# Fitting a nanobody to the strands of a lectin domain

A surface made of β-strands poses a mixed chemical problem. Its backbone offers hydrogen bonds that demand precise geometry, while its side chains put nonpolar, polar and charged groups close together. A binder must cover them and compensate for the water it displaces.

The target here was an H-type lectin domain-containing protein from an unclassified Brevibacillus, possibly just one domain of it. Every structure and binding effect described below was computed, and none was measured.

Target sequence: MEMKTDFISFGSYSGDGPRTASKHIVFGSNVLKATAILTGTDFGFSPKKDQHLGMVNIKVDATTPDNSNIVTVTATLGVRDWSGSWDDKYEGNIYFAVIAELV

Starting nanobody: QVQLQESGGGLVMTGGSLRLSCAVSGRTLDILLMAWFRQAPGKEREFVSGMQLDTDKTYSADSVKDRFTISRDKTKNTVYLQMNSLKPEDTAVYYCAAALQFFEDQPYSPEYYDYWGQGTQVTVSS

Numbering runs sequentially along each chain, without an antibody numbering scheme. In the starting model, the binder's CDR3 loop made backbone hydrogen bonds with target Thr20 and Ser22, while CDR1 and CDR2 met around target His24. Each design was built from, and compared with, the best so far, called the incumbent.

## CDR3 and its flanks

The first design carried L100S, replacing a CDR3 leucine that only grazed target Ser22, Lys23 and His24. The predicted call was that binding was sharply down. No reliable bound arrangement emerged. Such light contacts hardly explained the loss, but the leucine may have supported the binder's own loops in a way that a small, polar serine could not.

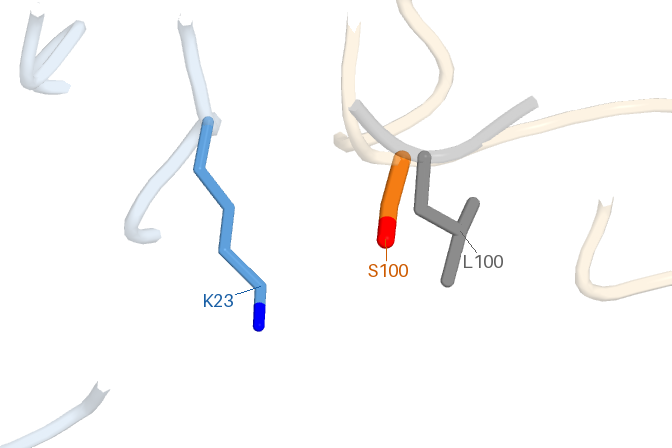
L100S is shown near target Lys23, with the old side chain gray, the new one orange and target residues blue. Throughout, dashed lines are the polar contacts of just the one model drawn; the text goes by what most predictions agree on, which may be fewer bonds.

Next came Q101T, at a binder glutamine that rested against target Lys23. The prediction was that it strongly favored complex formation. Thr101 lay against target Ile8, and binder Asp105 gained contact with target Arg19. A short, β-branched side chain plausibly suited both the nonpolar isoleucine and an extended backbone better than flexible glutamine had. This design became the incumbent.

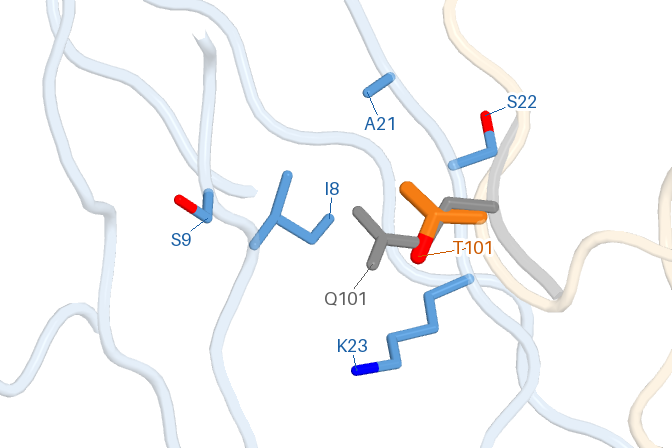
Q101T is shown with target Ile8, Ser9, Ala21, Ser22 and Lys23.

Y112H changed a CDR3 tyrosine that brushed target Arg19. Under this replacement, predicted affinity did not move appreciably. The histidine made no persistent contact with the target, suggesting that the tyrosine's touch had contributed little. The incumbent stayed.

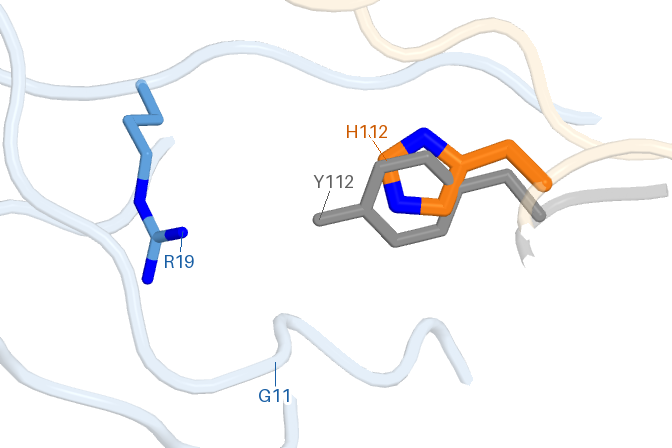
Y112H is shown with target Gly11 and Arg19.

In I31Y/F102T/D105W, binder Ile31 had skimmed target His24, Phe102 had made a backbone hydrogen bond with Ser22, and Asp105 had touched Tyr13 and formed a salt bridge with Arg19. Set against the incumbent, the variant's computed binding was far inferior. The complex could not be modelled with confidence. Tryptophan could not supply the salt bridge, but blame could not be assigned among three simultaneous replacements.

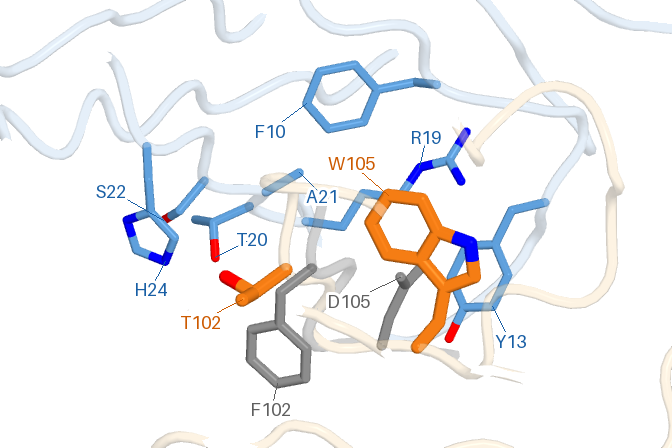
D105W and F102T are shown with target residues including Tyr13, Arg19, Thr20 and Ser22.

## Along the target strand from Thr20 to His24

L32D altered a CDR1 leucine that lay across target Ser22, Lys23 and His24. In predicted binding, the design plainly underperformed the incumbent. Asp32 kept contact only with His24. Although a nearby lysine might seem to invite an acid, no salt bridge appeared, and the position probably needed nonpolar coverage more than charge.

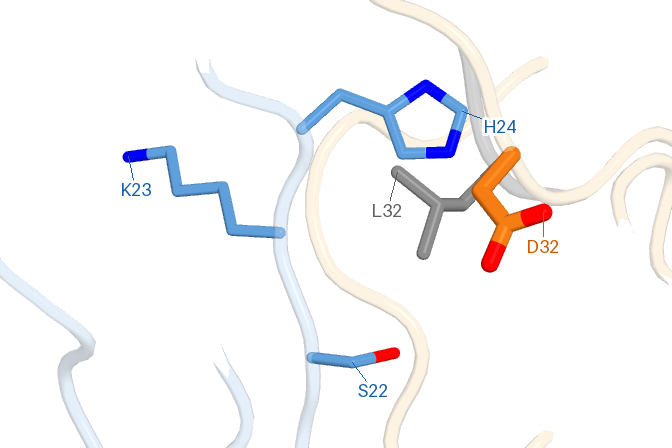
L32D is shown with target Ser22, Lys23 and His24.

F102Y added a hydroxyl to the binder residue whose backbone paired with target Ser22. With it, the modelled complex seemed about as tightly bound. Tyr102 preserved the backbone bond, and its hydroxyl apparently found no partner on the target. The incumbent kept phenylalanine.

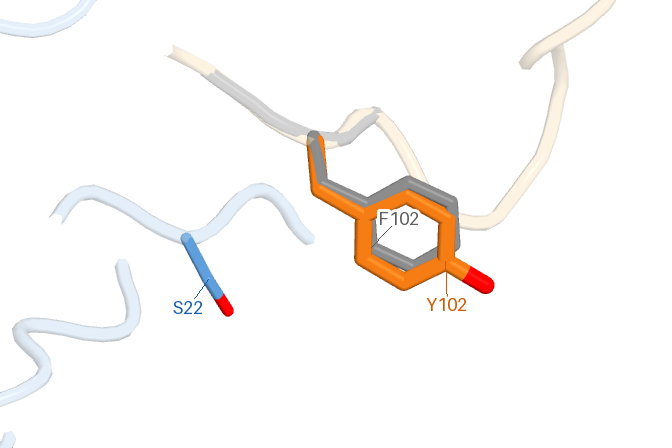
F102Y is shown beside target Ser22.

F103I replaced the CDR3 ring that covered target Ile8, Ser9, Phe10 and Ala21. Here the forecast was that binding fell steeply. No dependable placement was found for the binder. Isoleucine is also hydrophobic, so this patch likely called for something more specific, such as the reach and flat face of a ring.

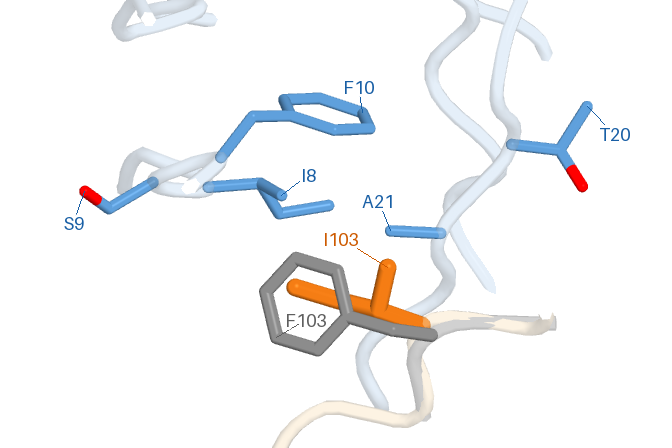
F103I is shown with target Ile8, Ser9, Phe10, Thr20 and Ala21.

F102Q returned to the binder's backbone partner of target Ser22. It was predicted to disfavor complex formation heavily, and the model gave no trustworthy complex. Glutamine can make the same backbone bond in principle, so the contacts did not explain this. Since tyrosine had been tolerated, an aromatic ring may have helped hold CDR3 in shape.

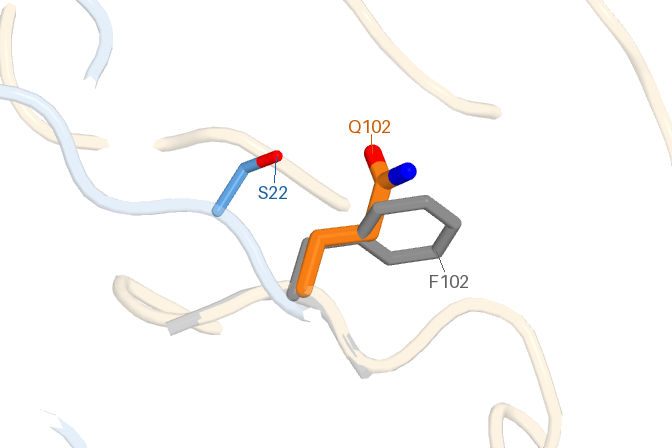
F102Q is shown beside target Ser22.

## Around target His24

I31P put proline in place of the CDR1 isoleucine at the fringe of target His24. Under it, computed affinity moved far downward. Pro31 still grazed the histidine, but binder Leu29 lost its backbone hydrogen bond to His24 and its contacts with Val26 and Ile70. Binder Asp30 hydrogen-bonded to His24 instead. Proline restricts the backbone and lacks an amide hydrogen, so it probably reshaped the loop at its neighbor's expense.

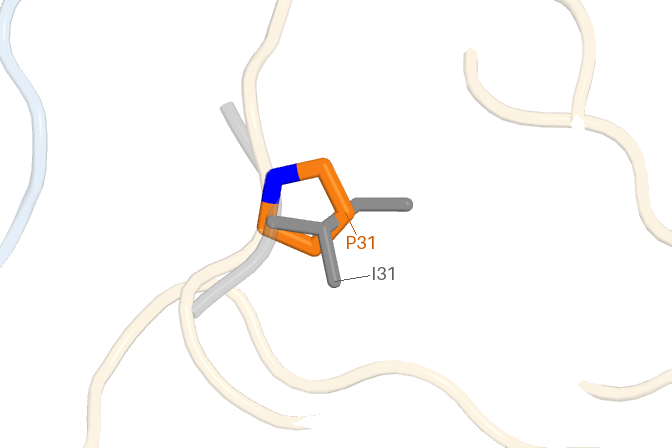
I31P is shown with no target residue close enough to be drawn.

D54L exchanged the CDR2 aspartate that both touched and hydrogen-bonded to target His24. Compared with the incumbent, its predicted binding was much weaker. Leu54 retained the contact but could not make the bond. Leaving the histidine's polar ring without this partner was the likely cost.

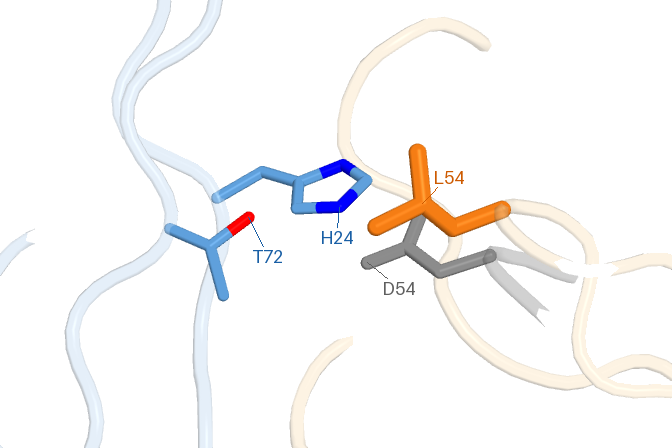
D54L is shown with target His24 and Thr72.

I31G/L100K/Y112N changed three binder residues with only marginal contacts: Ile31 with target His24, Leu100 with Ser22 through His24, and Tyr112 with Arg19. The set trailed the incumbent by a wide margin in the prediction. Gly31 lightly touched His24 and Val26, Lys100 lightly touched Lys23 and His24, and Asn112 had no lasting contact. Binder Leu29 again lost its hold on His24, Val26 and Ile70. The resemblance to I31P suggested a disturbed CDR1, although lysine beside target Lys23 could also have hurt.

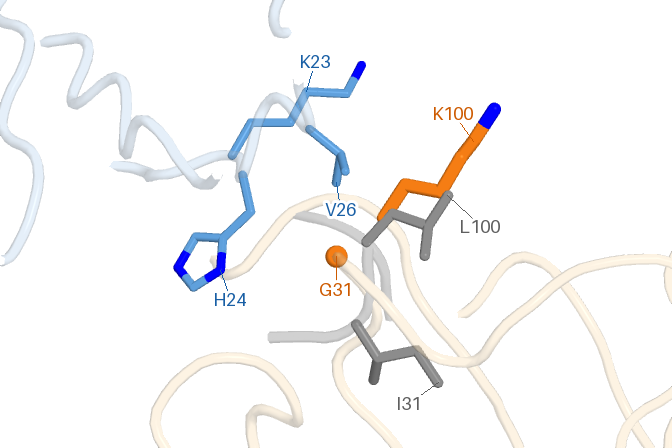
L100K and I31G are shown with target Lys23, His24 and Val26.

## Across the binding face

In L32E/F103W/E104I, binder Leu32 had spanned target Ser22 through His24, Phe103 had covered the patch around Phe10, and Glu104 had hydrogen-bonded to Thr20, both backbone to backbone and through a side chain. The complex was predicted to be much more loosely bound. No convincing arrangement remained. A charge at 32, a larger ring at 103 and a lost polar group at 104 were all plausible causes, and this design could not separate them.

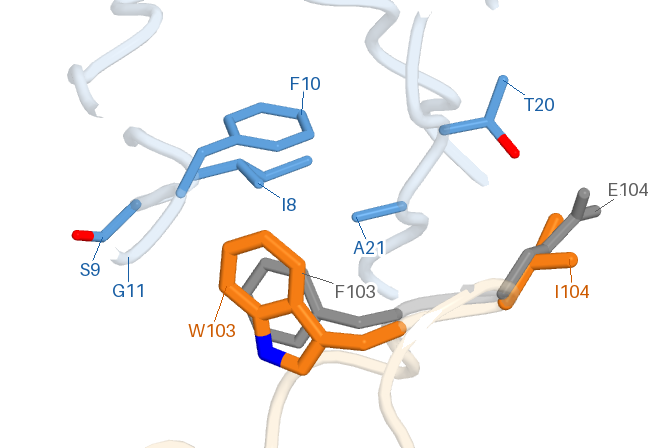
F103W and E104I are shown with target residues including Ile8, Phe10, Thr20 and Ala21.

I31F/L100R/F102M replaced binder Ile31 and Leu100, both loosely adjoining target His24, and Phe102, the backbone partner of Ser22. The computed verdict was a large drop in binding. The binder had no well-defined position on the target. This agreed with the earlier sensitivity of all three positions, without isolating any of them.

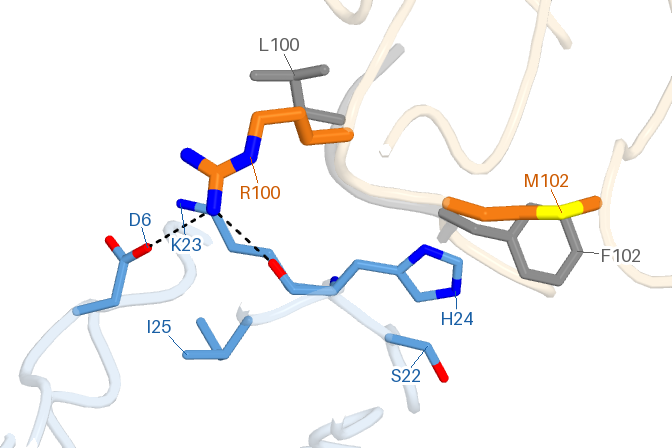
L100R and F102M are shown with target residues including Ser22, Lys23 and His24.

D30S/D54E/T101V involved binder Asp30, at the edge of target His24 and Val26, Asp54, bonded to His24, and Thr101, against Ile8. Together they likely left complex formation about unchanged, according to the model. Ser30 stayed peripheral, the longer Glu54 touched and hydrogen-bonded to both His24 and Thr72, and Val101 met Ile8 and Lys23. Meanwhile, binder Glu104 traded a hydrogen bond to Thr20 for simple contact, and Asp105 lost its close packing against Arg19. Gains and losses may have cancelled, and the incumbent stood.

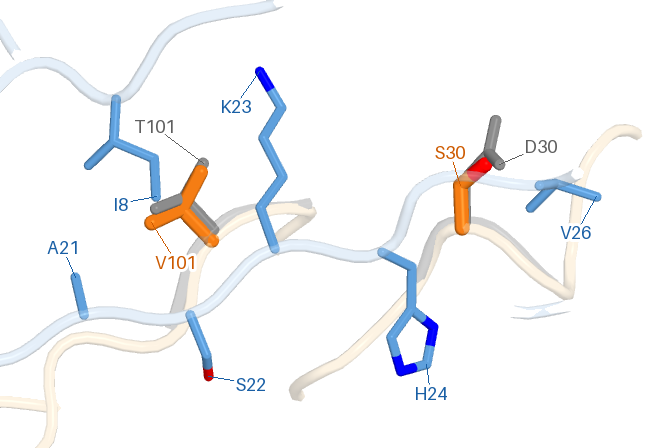
T101V and D30S are shown with target residues including Ile8, Lys23, His24 and Val26.

L32I/D54E/F102Y changed the binder leucine over target Ser22 through His24, the aspartate bonded to His24, and the phenylalanine paired with Ser22. Under this set, predicted affinity moved plainly upward. Ile32 and Tyr102 kept their predecessors' contacts, Glu54 again engaged His24 and Thr72, and the backbone of binder Ile31 gained a hydrogen bond to His24. A fuller network around the histidine may have been responsible. No single replacement earned the credit, since F102Y alone had been neutral and D54E had appeared in a neutral set. All three were carried into the new incumbent.

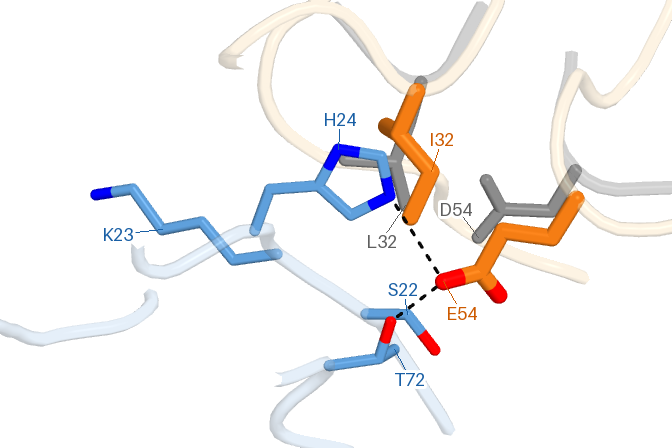
L32I and D54E are shown with target Ser22, Lys23, His24 and Thr72.

F103S removed the binder's ring from target Ile8, Ser9, Phe10 and Ala21. Against the new incumbent, its predicted binding was clearly inferior. Ser103 touched Ala21 and hydrogen-bonded to the backbone of Thr20, but binder Glu104 lost its own backbone bond there. Binder Thr101 also left Ile8, and Ile32 left Lys23. The ring thus appeared to seat neighboring residues as well as cover the patch. The contacts did not show why serine cost less than isoleucine had, though the two were tried in different incumbents.

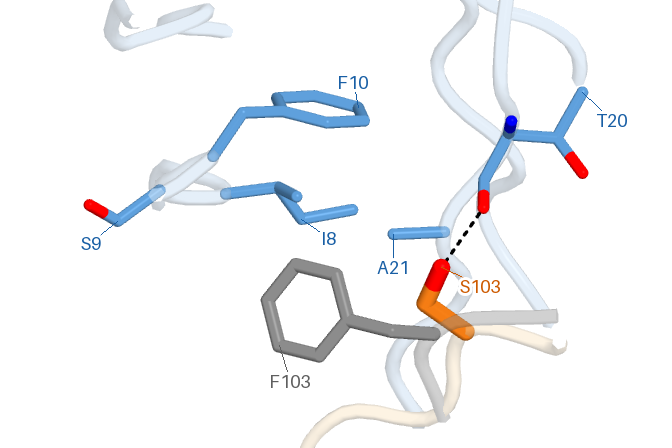
F103S is shown with target Ile8, Ser9, Phe10, Thr20 and Ala21.

## What this surface asks of a binder

The best design was L32I/D54E/Q101T/F102Y. Its interface was modelled with confidence, and its predicted binding was far better than that of the start.

Final nanobody: QVQLQESGGGLVMTGGSLRLSCAVSGRTLDIILMAWFRQAPGKEREFVSGMQLETDKTYSADSVKDRFTISRDKTKNTVYLQMNSLKPEDTAVYYCAAALTYFEDQPYSPEYYDYWGQGTQVTVSS

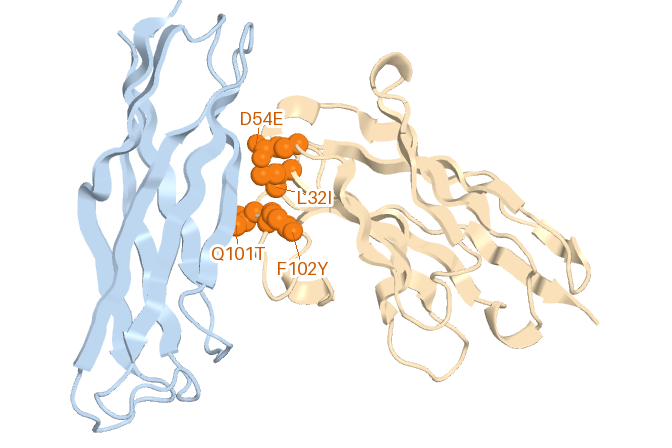
The final complex is shown with the target pale blue, the binder pale orange and the side chains that differ from the start as orange spheres.

In CDR3, the predictions favored backbone pairing of binder positions 102 and 104 with target Ser22 and Thr20. They preferred phenylalanine or tyrosine at 102, and phenylalanine at 103 over the patch of target Ile8, Ser9, Phe10 and Ala21. Threonine at 101 suited target Ile8, with valine a possible alternative. The best model also kept binder Asp105 salt-bridged to target Arg19, with Asp105 and Gln106 against target Tyr13.

Around target His24, the predictions favored an acidic hydrogen-bonding side chain at binder 54, where glutamate also reached target Thr72, and leucine or isoleucine at binder 32. They also favored a CDR1 shape that kept Leu29 against target Val26 and Ile70.

They argued against an acid at binder 32, a nonpolar side chain at 54, and loss of the ring at 102 or 103. Binder Ile31 and Leu100 were best retained, because every design that changed either fared far worse in the predictions, although their side chains scarcely met the target.